# A helical minibinder against DOG1-like 4

The site on DOG1-like 4, a protein from Typha, is a long, largely helical surface rich in leucine, methionine and alanine, with charged residues scattered along it. A binder has to cover the nonpolar patches closely while finding partners for the polar groups it buries. No experiment stands behind what follows: the structures and the effects on binding are all computational predictions.

Target sequence: MTPTNKDSFHEFLRIWLYQLENILTQLQDSPRGPSGEISRDMDHHDVFFLAKSDLARRDPALALSLPWLSPLSRAALWMGGWRPAAVYRIVLLASTGLSAVQAAAMEAMREATRAEEAAVEREIARVQNGMVGLVMKGREKAAERRIFAGMERVAVAADEVRREAIGRVMQILSPGQGVEFLVQLGMMELGLYGLGHECVV

Starting binder, 79 residues: SRKERRKKVFLAILKDGDEDIRKNTRFQALLALFRAFGKKDIDGEEVLEAADREAQKMYKEVKKILKSGDPEDILLLFD

The two are predicted to dock like this:
């Protein structure tokens, strides 16, 4: 029996989160920025985004909905993941202080990230309108294909905004600040994507 | 602790995103019902109305949990 796309990504996510826990421990044990530990965390995120892109190609509705997650986590999703601009709040939680230059750069990057989010939001609005149209007027295969293609584009674009947002933050922060940021980002990801109870109350 | 750090970061995401929570609960409900629609002979208008009702229920439950700030409610996310 061939595993479903749902089962395959669910197992990937479970393993990915377990490995993330280990990476965060290594980051915390090496404060002030051993470049190897930062690279390992960044590579781990690249693995996540590649797996998400594959899921989006195969089943974009799953990539956007993540039904494995608790109801609270699912309500908190933005286009199948954490909101990209949240990384700038995570910087504030992780840092004891940014220089004036860093703070200005961070605000500029936050504004750029918000603009990219808005573009994705415009595209999903078009997808949602198409979904409503099919529900009201009956299913047509060409229109349905366009809707699923749109979902795939949204899921991929949203992850690109997330990936770019992490990169922007890491380019601004010093290595020591970057370690603290990645620890806090990982904590958020463990909380958001966590699979602690499959049967959520 | 690590649990407290997870909780703190997650709350920071949720508390500033009320409109996001509203939009996401509506999207989740619509998507779920859109997938079910193709499997059953269901009136399209009823599907959309059900999606709106389910979205409002989910939104109210989430806001109740966030507004209470009750550590026990929030800790359910990290078990």

Each round makes one or more mutations in the template, the best binder so far, and is judged against it.

## The binder's first helix

Round 1, F27A, is predicted to be deleterious. The binder's F27 rests against target residues L64, I124 and Q128, and with alanine there the model finds no reliable binding mode. A methyl group probably leaves too much of the ring's space empty.

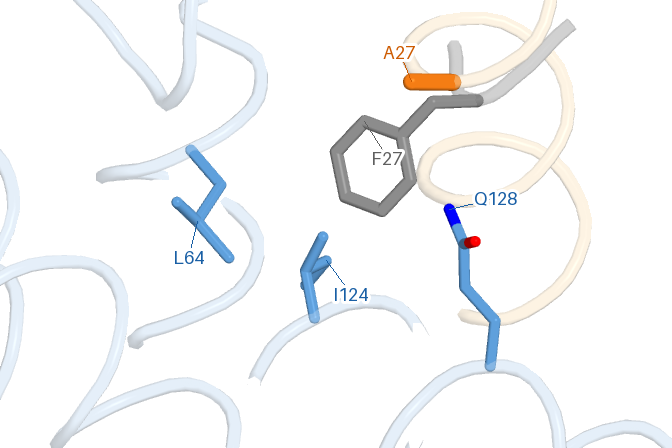
F27A beside target L64, I124 and Q128, with the old side chain gray, the new one orange and target residues blue. Each close-up shows one of several predicted models, with close polar atoms joined by dashes; the text goes by what most predictions agree on, which may be fewer bonds.

In round 2, R2L is predicted to be neutral and is not kept. The arginine forms a salt bridge with target E21, hydrogen-bonds to target T25 and Q28, and lies against target M187. Leucine keeps only packing, on E21 and M187, which suggests that these polar bonds add little overall.

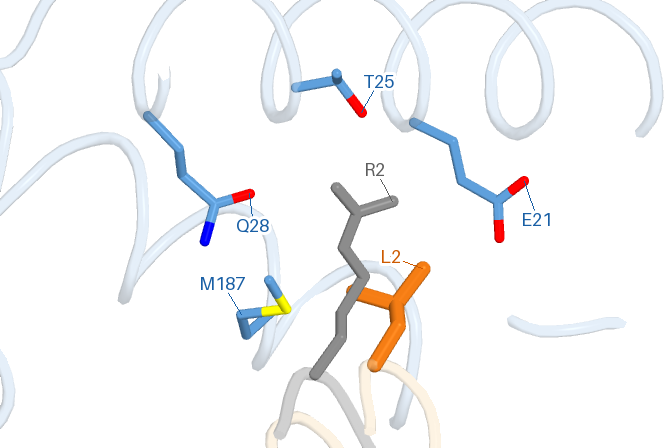
R2L with target E21, T25, Q28 and M187.

Round 3 brings Q28W, and the modelled interface deteriorates. The binder's glutamine sits against target S65 and hydrogen-bonds to its backbone. The tryptophan variant cannot be placed with confidence, perhaps because a rigid indole is too bulky for this spot.

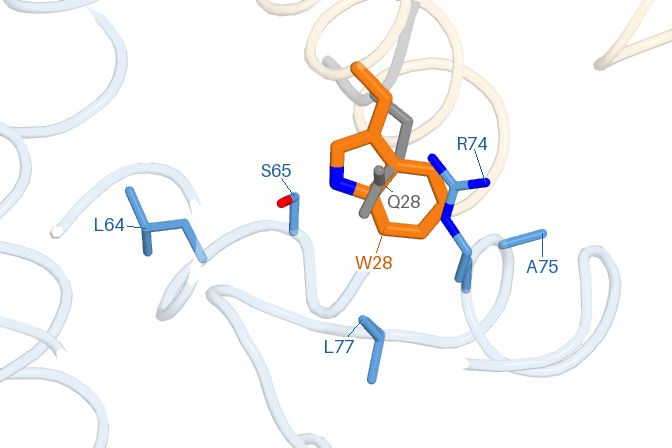
Q28W with target L64, S65, R74, A75 and L77.

F27Y+F34S, in round 4, is expected to give a much weaker binder, and no dependable pose emerges. Tyrosine adds a hydroxyl near target L64 and I124, while serine removes a ring that contacts target M131, L134, R139 and F148. Either could be costly, and this pairing cannot separate them.

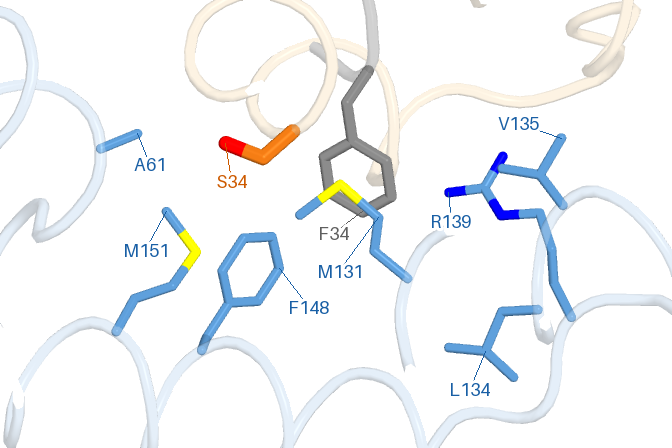
F34S with target A61, M131, L134, V135, R139, F148 and M151.

With K8L+N24V in round 5, the modelled interface holds level and the template stays. Leucine reaches target M187 and M188, where lysine had no lasting contact, and binder position 24 trades target L77 for A75. The binder's R2 loses its hydrogen bonds, so gains and losses may cancel.

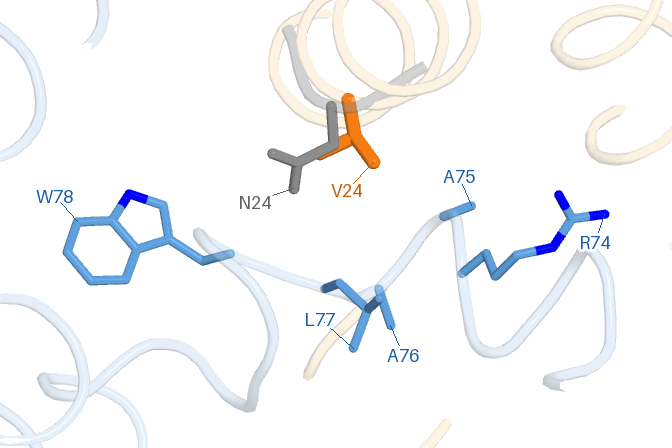
N24V with target R74, A75, A76, L77 and W78.

Round 6, R5E+R6Y, is predicted to be beneficial and becomes the template. Binder position 5 gives up a salt bridge with target E180 and settles against target M187. At position 6, tyrosine replaces the salt bridge to target E21 with a hydrogen bond and still covers target M187 and L190. A ring with a polar tip plausibly suits this mixed surface, though the credit belongs to the pair.

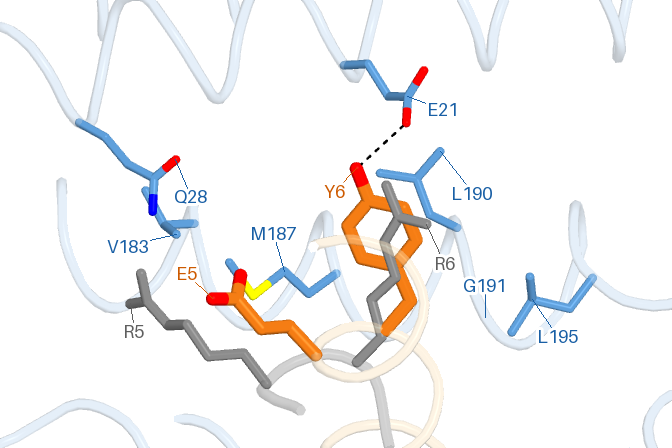
R5E+R6Y with target E21, Q28, V183, M187, L190, G191 and L195.

## The end of the first helix and the adjoining loop

The modelled interface improves in round 7 with G38L, which is carried forward. Glycine only grazes target R139. Leucine lies against target R139, E144 and F148, and its backbone hydrogen-bonds to R139. It probably fills vacant space, and leucine also favors a helix more than glycine does.

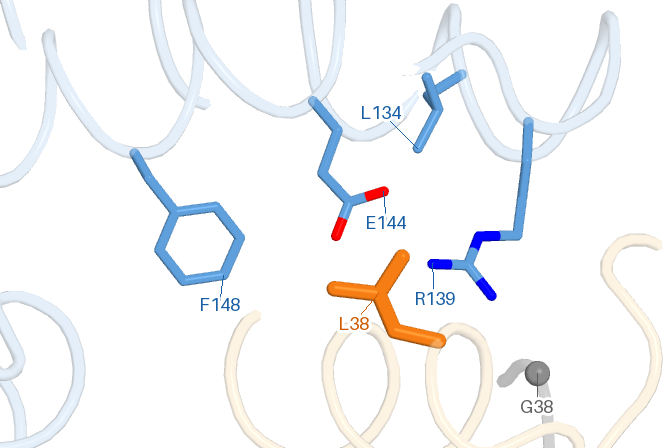
G38L with target L134, R139, E144 and F148.

K40G, in round 8, is predicted to be neutral and is set aside. This loop lysine only brushes target R139, and glycine makes no steady contact, so there seems to be little to lose.

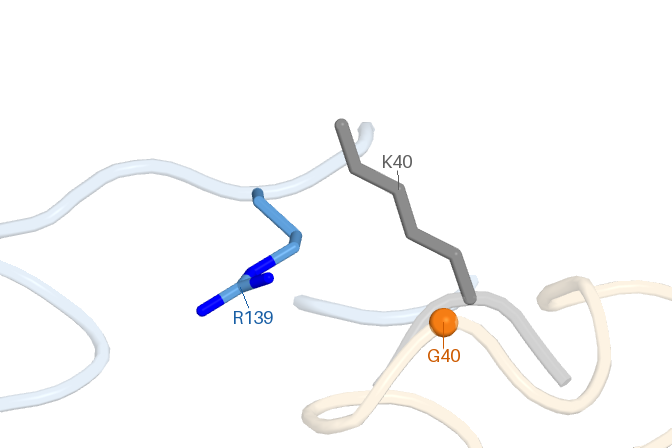
K40G with target R139.

Round 9 tries R35L, which is predicted to be strongly deleterious. In the template, the arginine forms a salt bridge with target D59 and leans on target A61; leucine holds neither. The binder shifts, and its distant L14 leaves target L72 and A76. The salt bridge may help position the helix in this template.

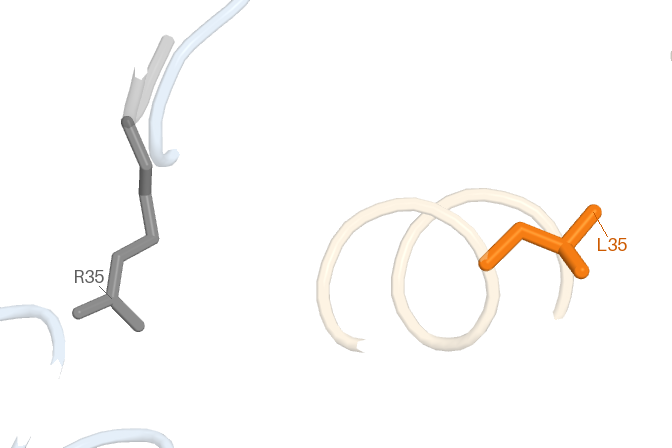
R35L, with the old binder laid onto the new pose and no target residue close enough to draw.

## Both helices and the tail

Round 10 combines T25W+G44E+V47W+F78H, and the modelled interface deteriorates sharply, leaving no trustworthy pose. Tryptophans replace small residues lying on target A75 and V135, a charge arrives near V135, and histidine replaces a ring on target S70, L72 and G196. Crowding is plausible, but no single mutation can be blamed.

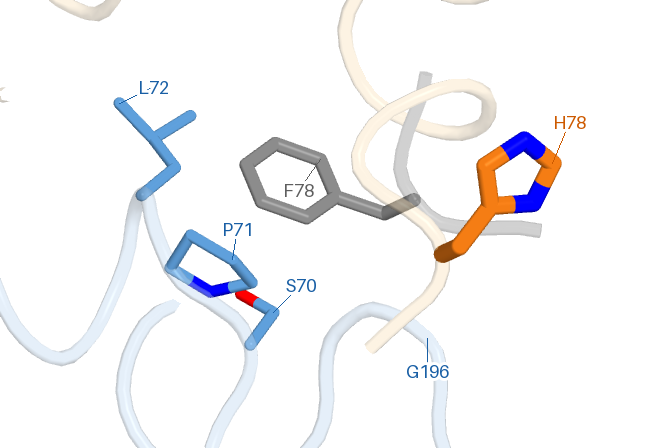
F78H with target S70, P71, L72 and G196.

The F10L variant of round 11 is expected to be a weaker binder. Phenylalanine spans target L72, S73, A76, G191 and L192, whereas leucine reaches only the last two. A new salt bridge from binder K3 to target E198 does not compensate. The ring's breadth seems to matter beyond its hydrophobicity.

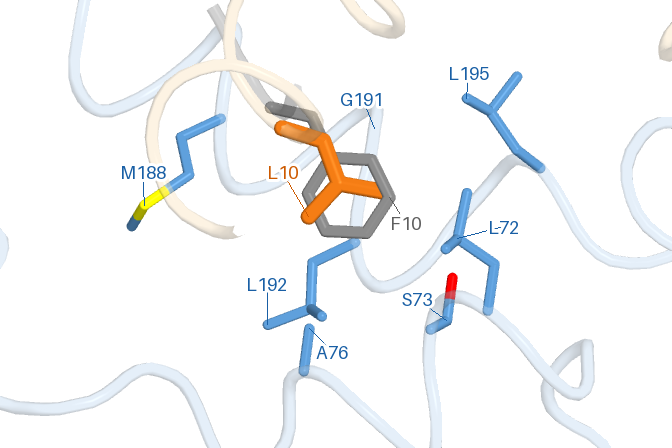
F10L with target L72, S73, A76, M188, G191, L192 and L195.

Round 12, A12D+G17Q+R35L+L48F, is expected to yield a stronger binder, and the whole set enters the template. The binder's D12 keeps the backbone hydrogen bond to target R89, while Q17 skims target A76, R83 and A86. Phenylalanine at binder position 48 extends the contact from target V132 to V135 and M136, a plausible gain in nonpolar packing.

The binder's L35 now lies against target A61 and F148, although the same mutation alone was costly in round 9. The salt bridge with target D59 is therefore dispensable in this combination, but the contacts do not show which companion makes the difference.

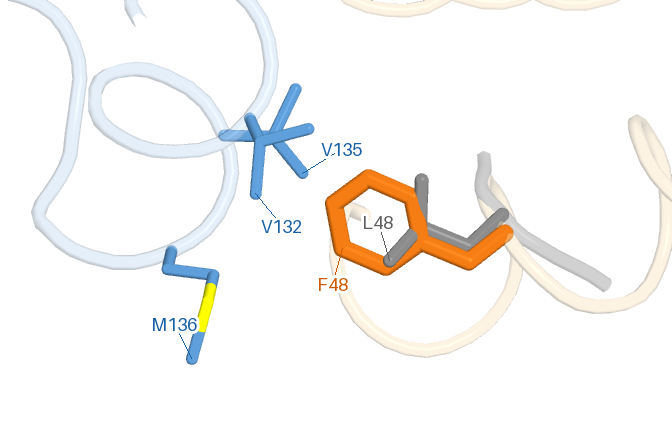
L48F with target V132, V135 and M136.

## The flanks of the first helix

In round 13, R2V+L11V+D16E+L38V is predicted to be deleterious. Binder positions 2 and 11 are marginal contacts before and after, and glutamate preserves the salt bridge to target R89. Valine at binder position 38 retains target E144 but loses R139 and F148. Its shorter reach is a likely cause, though it is not tested alone.

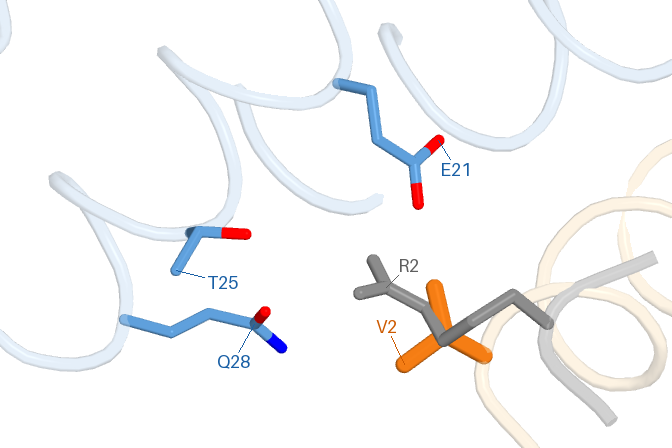
R2V with target E21, T25 and Q28.

The modelled interface deteriorates with F37W in round 14. Tryptophan keeps phenylalanine's contacts with target L134 and V135 and adds target G138 and R139. The contacts do not explain the loss, a reminder that touching more residues need not mean fitting better.

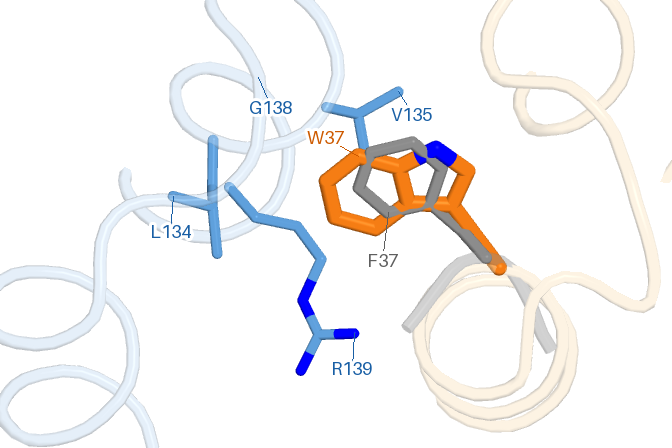
F37W with target L134, V135, G138 and R139.

Round 15, Q28E+F37L, is expected to make a far weaker binder. The binder's glutamine now hydrogen-bonds to the backbone of target L64, and glutamate, lacking a side-chain donor, loses that bond while staying on target S65. Leucine keeps target V135 but lets go of L134. Both losses may contribute.

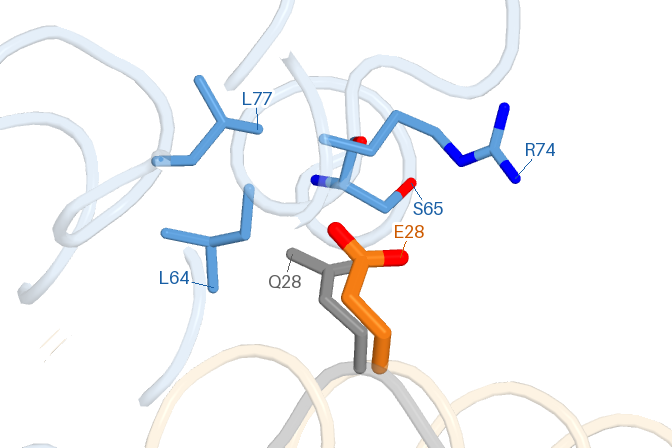
Q28E with target L64, S65, R74 and L77.

## The whole interface

The best design is the template from round 12, carrying R5E+R6Y+A12D+G17Q+R35L+G38L+L48F. Its interface is modelled with confidence, and it is predicted to be a much stronger binder than the start.

Final binder: SRKEEYKKVFLDILKDQDEDIRKNTRFQALLALFLAFLKKDIDGEEVFEAADREAQKMYKEVKKILKSGDPEDILLLFD

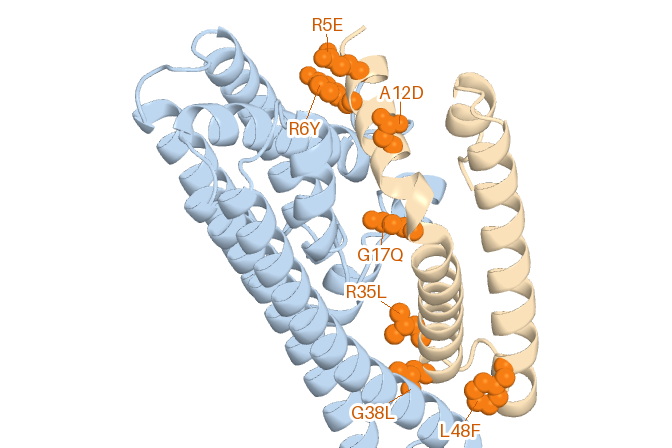
The final complex, with the target pale blue, the binder pale orange and side chains that differ from the start as orange spheres.

The predictions favor a long first helix with well-fitted nonpolar side chains. Single mutations support phenylalanine at binder position 10 (over target L72, A76 and L192), at 27 (against target L64 and I124) and at 37 (on target L134 and V135), along with leucine at 38 (by target R139 and F148). Among polar contacts, they favor glutamine at 28, which can donate a hydrogen bond to the target backbone.

Evidence for the binder's E5 and Y6 near target M187, F34 on target M131, and F48 on target V132 and M136 comes only from combined mutations. Binder positions 2 and 40 appear tolerant. The predictions argue against shrinking F10 or F27, placing tryptophan at 28 or 37, and making R35L without the mutations that accompany it in the final design.